Side-chain substitutions in an antibody Fv modelled against a cyanobacterial HMA domain

The target was an HMA domain-containing protein from Cyanophyceae: MVTMTLQLKVPKMACSACVNTIAKAVQSIDPAANVEADPKTKLVKIQTVKPESAIREAIADAGYPAA

The starting binder was this antibody Fv: VH: EVQLVESGGGLVQPGRSLTLSCGASGFKYNIPAMHWVRQAPGKGLEWVSGIHTVLDKIGYADSVKGRFIISRDNAKNSLYLHMRSLTAEDTALYYCAKMTIYPTYDGRGSEYWGQGTLVTVSS VL: QSVLTQPPSVSAAPGQKVAISCSGSTSNTGFEYFSWYQQFPGTAPKLLLYDDNKRPSGIPDRFSGSKSGTSATLGITGLQTGDEAVYFCSTGDVQTVYWLFGGGTKLTVL

The predicted pose of the binder on its target:
């Protein structure tokens, strides 16, 4: 499996609680994913073996669509 | 292929209880949120309840709050609706659905509906 | 009390256009996006529009949507007899897990 690094902008991510929710959403489909998020920049960096479309869907389904 | 299949509908007397089930299959990934939507014969759609396991939240329509309990078995990928104190106004076709507000790809791949299970509440 | 109000029916001839309204109340504050569903008799609803005006793959561009405040409109141009169906508007909030449907509008193409 090839680990990919994704960088997504998530405009609705405003606080640490949002960061935790986004991480949980990603890890619900890839438990081994590494998620680093910065509410100030709205950037989420994700290391994952799952396709970007699946990651975007998981984050969007949690209420935090990526741009 | 992705499928949602409802079961457990039937004829029940007013005041009784009934449990509906929905099995999800063919999804590549965990489904964080699922919903029950009902449609009385000849009437419109009514959202009944939803459960979101990532957010750890449950919602109910006012018409069912306190009488219905939604639950989910993530290991079996199954959704349940425990209905108590049924009245004739609960008579409907009950759909299990994965609904989306936010598209991720082309907008089509995030929403799925079952064929429904009929609940009839009648003396 | 949150309510989405739609006209019970609309009609128009083939080739014409129609607009179907969906009026929200002030208690709908916080619901940002509208969806539209098409339902033929005996079938489950089918997503027609999401995010106010976006079409899923396979939905022709003669279906369009708009939003103003708490209200939404579905537009259909170039009406075909196959468009005869019931159309529902919907809105929801993921964070509170709460959804609404309008009462539905029966479109007749004559």
């Amino acid at each position: 499996m090839v680990t990919m690094t994704l960088q997504l902008k998530v405009p609705k991510m405003a606080c640490s609680a949002c960061v935790n929710t986004i991480a949980k959403a990603v890890q619900s489909i890839d438990p081994a994913a590494n998620v680093e998020a910065d509410p100030k920049t709205k950037l989420v960096k994700i290391q994952t073996v799952k396709p970007e479309s699946a990651i975007r869907e998981a984050i969007a389904d949690a209420g935090y669509p990526a741009a | 292929e992705v499928q949602l299949v409802e079961s457990g509908g039937g004829l029940v007397q007013p005041g009784r209880s009934l449990t509906l089930s929905c099995g999800a299959s063919g999804f590549k990934y965990n489904i964080p949120a699922m919903h029950w939507v009902r449609q009385a014969p000849g009437k419109g759609l009514e959202w009944v309840s939803g459960i979101h396991t990532v957010l750890d939240k449950i919602g109910y329509a006012d018409s069912v709050k306190g009488r219905f309990i939604i639950s989910r078995d993530n290991a079996k990928n199954s959704l349940y609706l425990h209905m108590r104190s049924l009245t004739a106004e609960d008579t409907a076709l009950y759909y299990c659905a994965k609904m989306t507000i936010y598209p991720t790809y082309d907008g089509r791949g995030s929403e799925y509906w079952g064929q429904g299970t009929l609940v009839t509440v009648s003396s | 009390q949150s309510v989405l109000t739609q006209p019970p029916s609309v009609s128009a001839a083939p080739g014409q256009k129609v607009a179907i309204s969906c009026s929200g109340s002030t208690s709908n504050t916080g619901f940002e996006y509208f969806s539209w569903y098409q339902q033929f008799p005996g079938t489950a609803p089918k997503l027609l529009l999401y995010d106010d005006n976006k079409r899923p793959s396979g939905i022709p561009d003669r279906f369009s949507g708009s939003k103003s405040g708490t209200s939404a409109t579905l537009g259909i141009t170039g009406l075909q007899t196959g468009d005869e169906a019931v159309y529902f508007c919907s809105t929801g909030d993921v964070q509170t897990v709460y959804w609404l449907f309008g009462g539905g509008t029966k479109l007749t193409v004559l």

The site combined helical residues, including Lys24, Ser28, Ile29, Glu57 and Asp61, with loop residues such as Lys12, Gly63 and Pro65. Numbering runs sequentially along each chain, and binder residues are marked VH or VL, while unmarked ones belong to the target. All structures and binding effects here were computed, and only experiments could confirm them.

Trial 1 made VH Asn30Ile/Thr104Val, which in silico lowered affinity relative to the starting design. In CDR-H1, VH Asn30 had grazed Ser28 and Ile29, while the isoleucine grazed only Ser28. In CDR-H3, VH Thr104 had packed against Glu57, and the valine reached Arg56 too. Replacing a hydroxyl with a methyl beside charged residues may have been unfavorable despite the added contact.

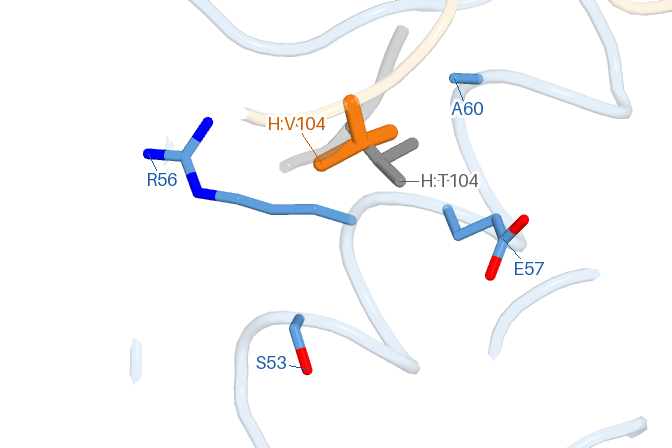
VH Thr104Val near Arg56 and Glu57, with the old side chain gray, the new one orange and target residues blue. The close-ups each come from a single predicted structure, whose polar contacts are dashed; only those that persist from model to model count as bonds in the text.

For VH Val54Glu/Gly109Tyr, in trial 2, predicted binding was far lower. VH Val54, in CDR-H2, had rested against Lys24 and Ala25 and hydrogen-bonded to Lys24 through its backbone, whereas VH Gly109 had no steady contact. The variant could not be placed reliably. Glutamate might seem a natural partner for lysine, but perhaps it fitted this close packing poorly.

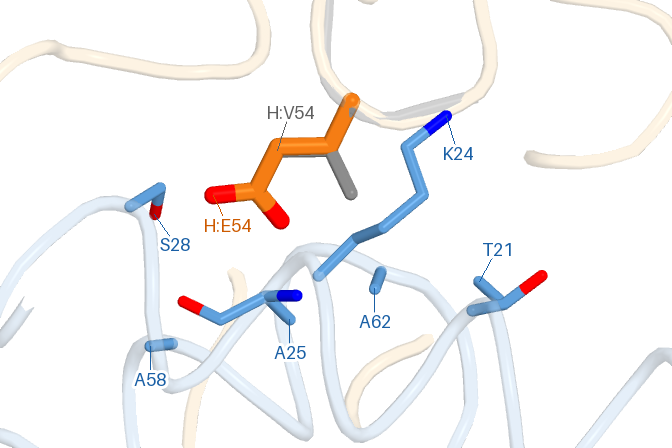
VH Val54Glu, overlaid on the earlier pose, near Lys24 and Ala25.

In trial 3, the VH Tyr29Phe/Thr104Ile variant showed sharply reduced modelled binding. VH Tyr29 had lain against Ile29 and Ala54, and VH Thr104 against Glu57, but no dependable pose emerged for the variant. Each substitution removed a hydroxyl near charged target residues, and either could have been responsible.

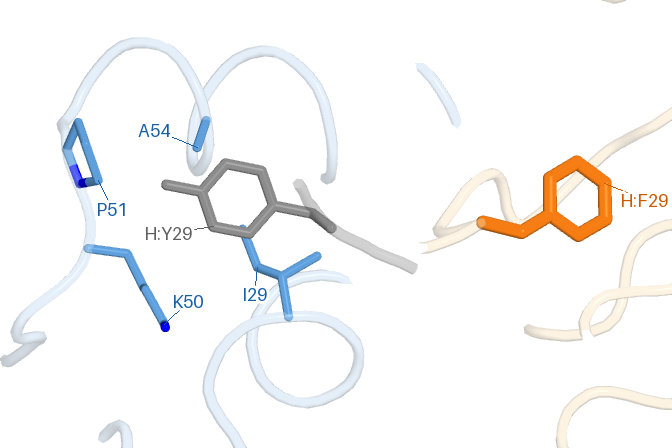
VH Tyr29Phe, overlaid on the earlier pose, near Ile29, Lys50 and Ala54.

With VH His52Phe/Tyr102Asp, in trial 4, predicted recognition was much poorer than in the best design so far. VH His52 had hydrogen-bonded to the Asp61 backbone. VH Tyr102 had hydrogen-bonded to Lys12 and covered Ala60, Gly63 and Pro65. The new binding mode was uncertain, but phenylalanine cannot supply that backbone bond, and aspartate offers little surface to a nonpolar patch.

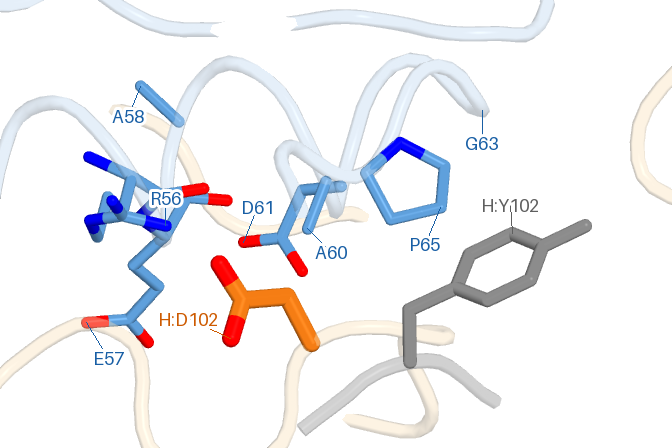
VH Tyr102Asp, overlaid on the earlier pose, near Ala60, Gly63 and Pro65.

In trial 5, VH Leu55Phe/Thr104Lys was expected to lower affinity greatly. VH Leu55 had only brushed Thr21 and Ala62, and the variant had no trustworthy placement. A lysine replacing VH Thr104 could in principle pair with Glu57, but it would also lie near Arg56, and both new side chains needed more room.

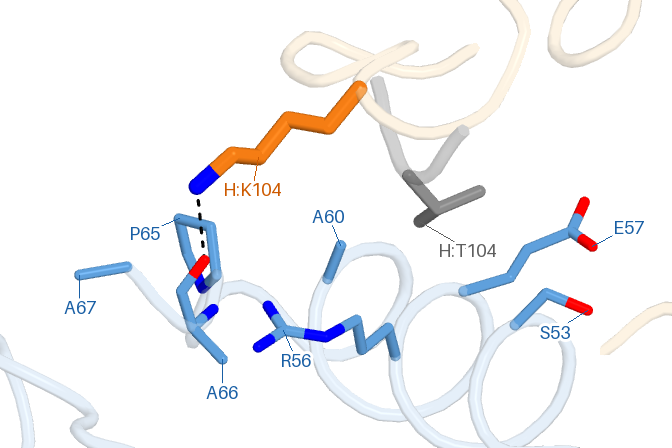
VH Thr104Lys near Arg56 and Glu57.

For VH Val54Thr/Tyr102Leu, in trial 6, computed binding was again far lower, with the pose unresolved. Threonine kept valine's shape but made the surface facing Lys24 and Ala25 more polar. Leucine stayed hydrophobic but lacked tyrosine's flat ring and its hydroxyl for Lys12. Either may have weakened the fit.

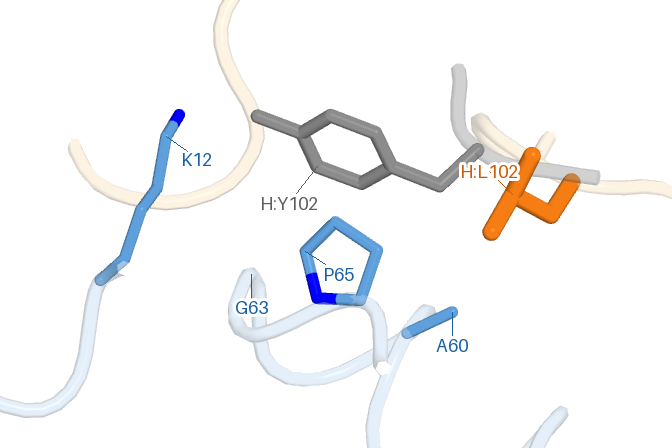
VH Tyr102Leu near Lys12, Ala60, Gly63 and Pro65.

Trial 7's variant, VH Ser110Ala with VL Glu32Tyr, showed heavily reduced predicted binding. VH Ser110 had only skimmed Glu57, whereas VL Glu32, in CDR-L1, had formed a salt bridge with Lys12. No convincing complex was obtained. Losing that charge pair seemed the likelier cause, though it was not tested alone.

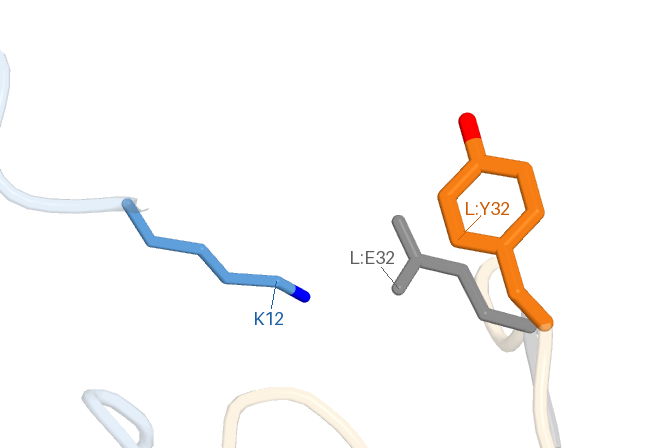
VL Glu32Tyr, overlaid on the earlier pose, near Lys12.

With VH Asn30Ile/Pro32Ile, in trial 8, predicted recognition was greatly improved, and this became the best design so far. VH Ile30 packed against Ser28, which the asparagine had only grazed. VH Pro32 had touched Asp61, and the isoleucine added Ala58. Better nonpolar coverage of the helices apparently outweighed losing the VH Tyr102 hydrogen bond to Lys12 and the VL Gln95 packing against Tyr64. VH Asn30Ile had also appeared in trial 1, so its partner substitution evidently mattered.

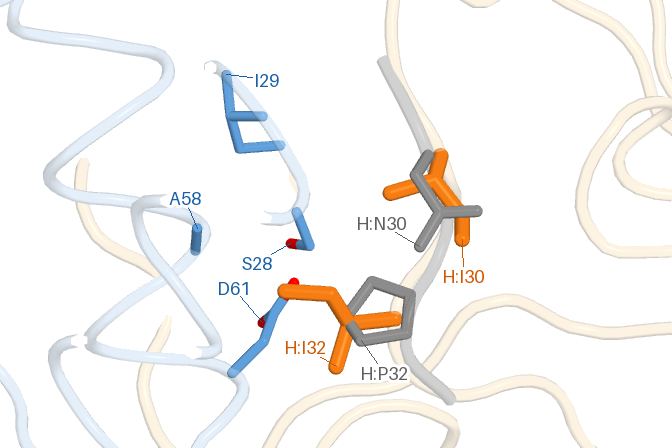
VH Asn30Ile/Pro32Ile near Ser28, Ile29, Ala58 and Asp61.

Trial 9 added VH Thr104Asn/Tyr105Asn, which in silico lowered affinity steeply. The original CDR-H3 residues had packed against Glu57 and Ser53, respectively, and neither asparagine kept a steady contact. Polarity alone was apparently no substitute for threonine's shape, although the two effects could not be separated.

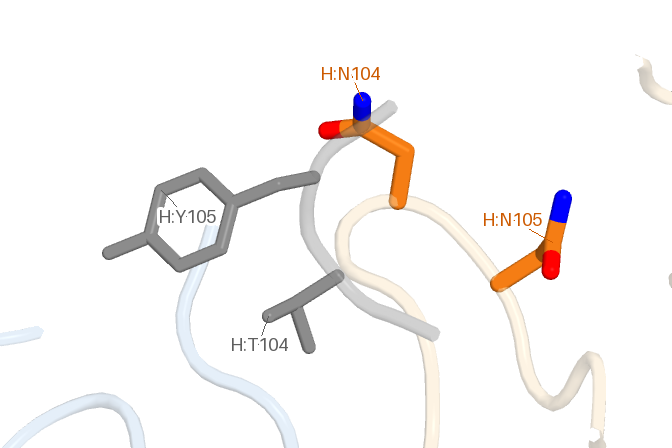
VH Thr104Asn/Tyr105Asn, with the old binder overlaid on the new pose and no target residue close enough to draw.

For VH Tyr102Lys/Gly109Asp, in trial 10, modelled binding was much lower. Where the tyrosine had spanned Ala60, Gly63 and Pro65, the lysine merely brushed Ala60. VH Asp109 came lightly against Glu57, which the glycine had not steadily touched. Lost packing and the meeting of like charges were both plausible costs.

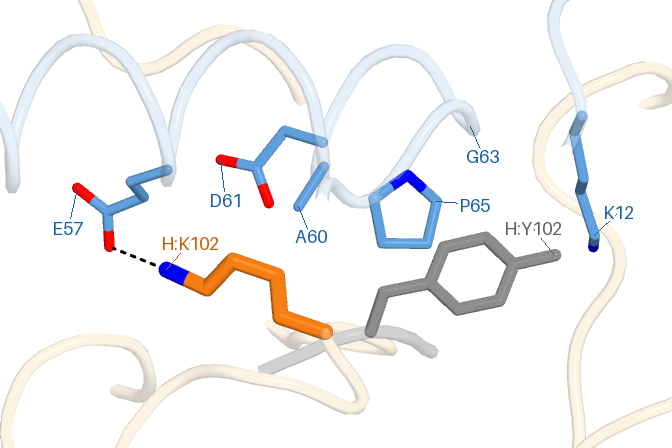
VH Tyr102Lys near Lys12, Ala60, Gly63 and Pro65.

In trial 11, the VH Tyr102Leu/Tyr105Glu variant showed strongly reduced computed binding. Leucine held on to Pro65 but gave up Ala60 and Gly63, and glutamate lost the tyrosine's contact with Ser53. Together with the other replacements of VH Tyr102, this suggested that the shallow patch needed a broad ring.

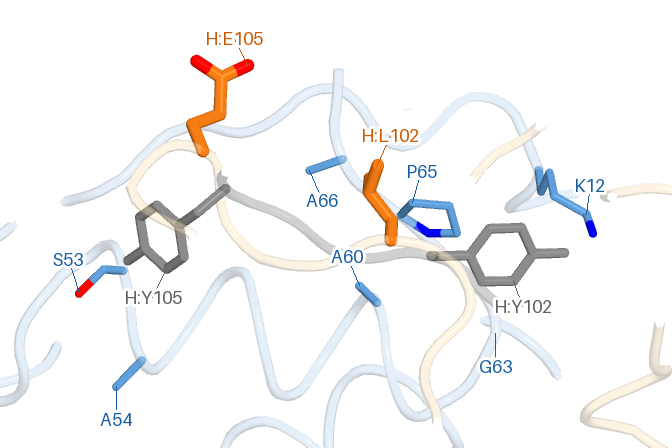
VH Tyr102Leu/Tyr105Glu near Ser53, Ala60, Gly63 and Pro65.

With VH Ile30Asp and VL Gln95Phe, in trial 12, predicted recognition was far poorer than in the best design so far, and the pose was unreliable. Aspartate put a charge where isoleucine had packed against Ser28. In CDR-L3, VL Gln95 had lightly touched Ala62, Gly63 and Tyr64, where a rigid ring may have been hard to accommodate.

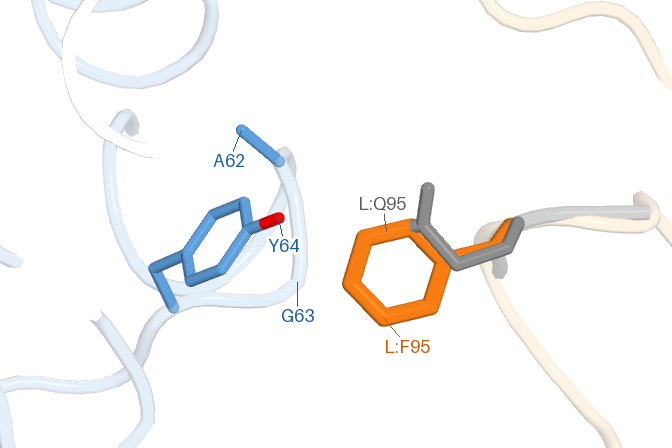
VL Gln95Phe near Ala62, Gly63 and Tyr64.

In trial 13, VH His52Asn/Met99Leu was expected to raise affinity, and both substitutions were carried forward. Asparagine preserved histidine's hydrogen bond to the Asp61 backbone, and nearby VH Val54 gained packing against Ala62. Neither residue at VH 99 made steady target contact. The smaller donor may have let CDR-H2 settle closer, though the leucine could have helped indirectly.

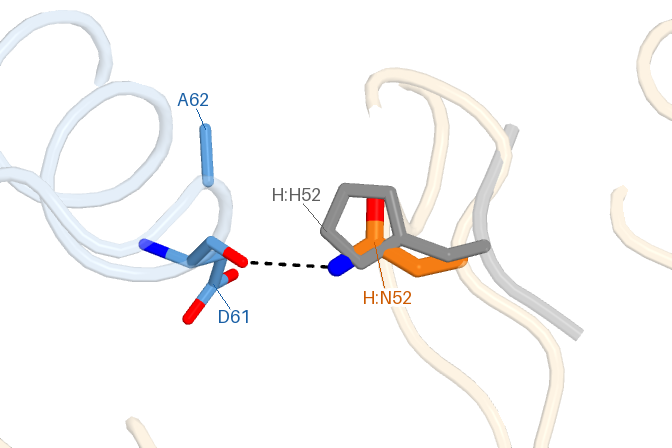
VH His52Asn near Asp61 and Ala62.

For VH Asn52Asp/Tyr105Lys, in trial 14, predicted binding was far lower, with no credible placement. Aspartate has asparagine's shape but lacks its donor group, and it would bring negative charge close to Asp61. VH Tyr105 had by then been packing against Ser53 and Arg56, and a lysine there might have been repelled by the arginine.

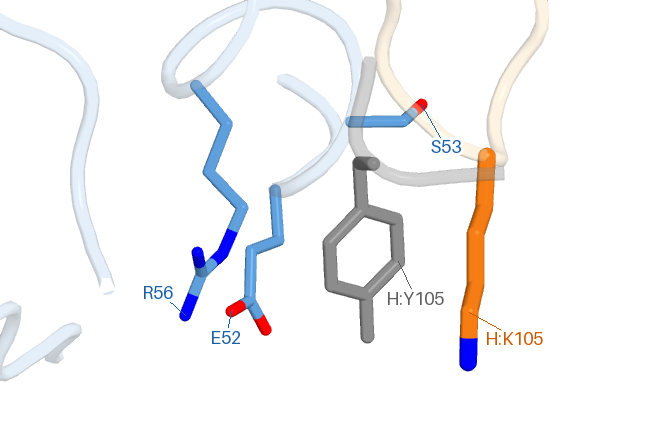
VH Tyr105Lys, overlaid on the earlier pose, near Glu52, Ser53 and Arg56.

In trial 15, the VH Asn52Tyr/Lys98Arg variant showed markedly reduced modelled binding and an uncertain pose. Tyrosine was probably too large to reproduce the bond to the Asp61 backbone. VH Lys98, in CDR-H3, had formed salt bridges with Glu57 and Asp61. Arginine kept the charge, but its wider tip may not have fitted between them.

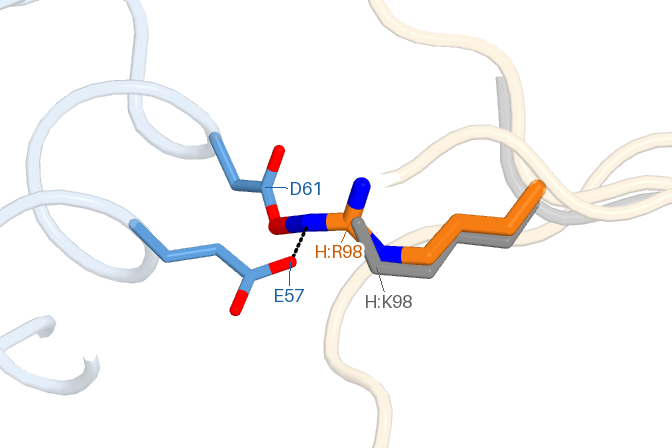
VH Lys98Arg near Glu57 and Asp61.

With VH Thr53Val/Tyr105Met, in trial 16, predicted recognition was improved over the best design so far, and the pair was kept. VH Val53 grazed Lys24 just as the threonine had, while methionine gave up the tyrosine's packing against Ser53 and Arg56. The contacts did not explain the gain. They did suggest that this packing was dispensable, so its loss alone probably did not account for trials 9, 11 and 14.

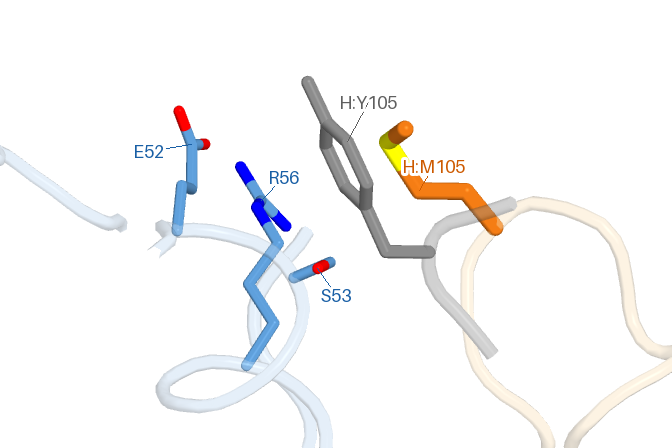
VH Tyr105Met near Glu52, Ser53 and Arg56.

The best design overall came from trial 16 and carried VH Asn30Ile/Pro32Ile/His52Asn/Thr53Val/Met99Leu/Tyr105Met, with VL unchanged. It had a confidently modelled interface and was predicted to bind far better than the starting design.

Its sequence was: VH: EVQLVESGGGLVQPGRSLTLSCGASGFKYIIIAMHWVRQAPGKGLEWVSGINVVLDKIGYADSVKGRFIISRDNAKNSLYLHMRSLTAEDTALYYCAKLTIYPTMDGRGSEYWGQGTLVTVSS VL: QSVLTQPPSVSAAPGQKVAISCSGSTSNTGFEYFSWYQQFPGTAPKLLLYDDNKRPSGIPDRFSGSKSGTSATLGITGLQTGDEAVYFCSTGDVQTVYWLFGGGTKLTVL

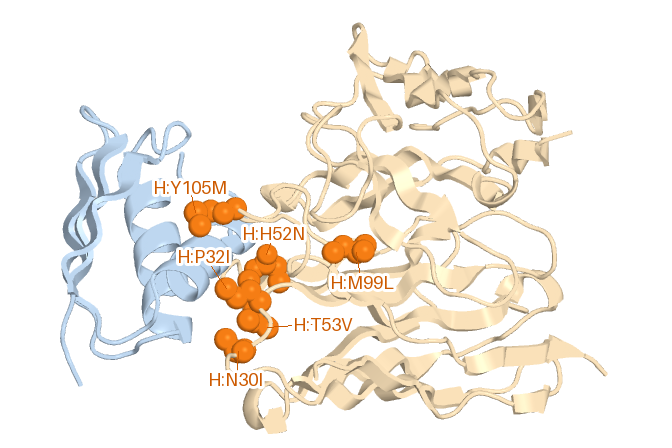
The whole final complex, with the target pale blue, the binder pale orange and side chains differing from the start shown as orange spheres.

The predictions favored a binder that combined close nonpolar packing with well-placed polar groups. Along the helices, that meant VH Tyr29 against Ile29, Lys50 and Ala54, VH Ile30 against Ser28, VH Ile32 against Ala58 and Asp61, and VH Val54 against Lys24, Ala25 and Ala62. The Ala60, Gly63 and Pro65 patch appeared to want the broad ring of VH Tyr102, with VL Val94 also covering Gly63.

Asp61 was the polar hub, accepting a backbone hydrogen bond from the small, neutral VH Asn52, hydrogen-bonding with VH Thr100, and sharing VH Lys98 with Glu57. The compact VH Thr104 also rested against Glu57. Acidic partners met the target's lysines, VL Glu32 at Lys12 and VH Asp56 at Lys24.

Since substitutions always came in pairs, the cautions for individual positions remain inferences. The predictions argued against aromatic bulk or negative charge at VH 52, polar replacements at VH 54, an acid at VH 30 and charges at VH 105, and against giving up VH Tyr102, VH Thr104 or the native salt bridges.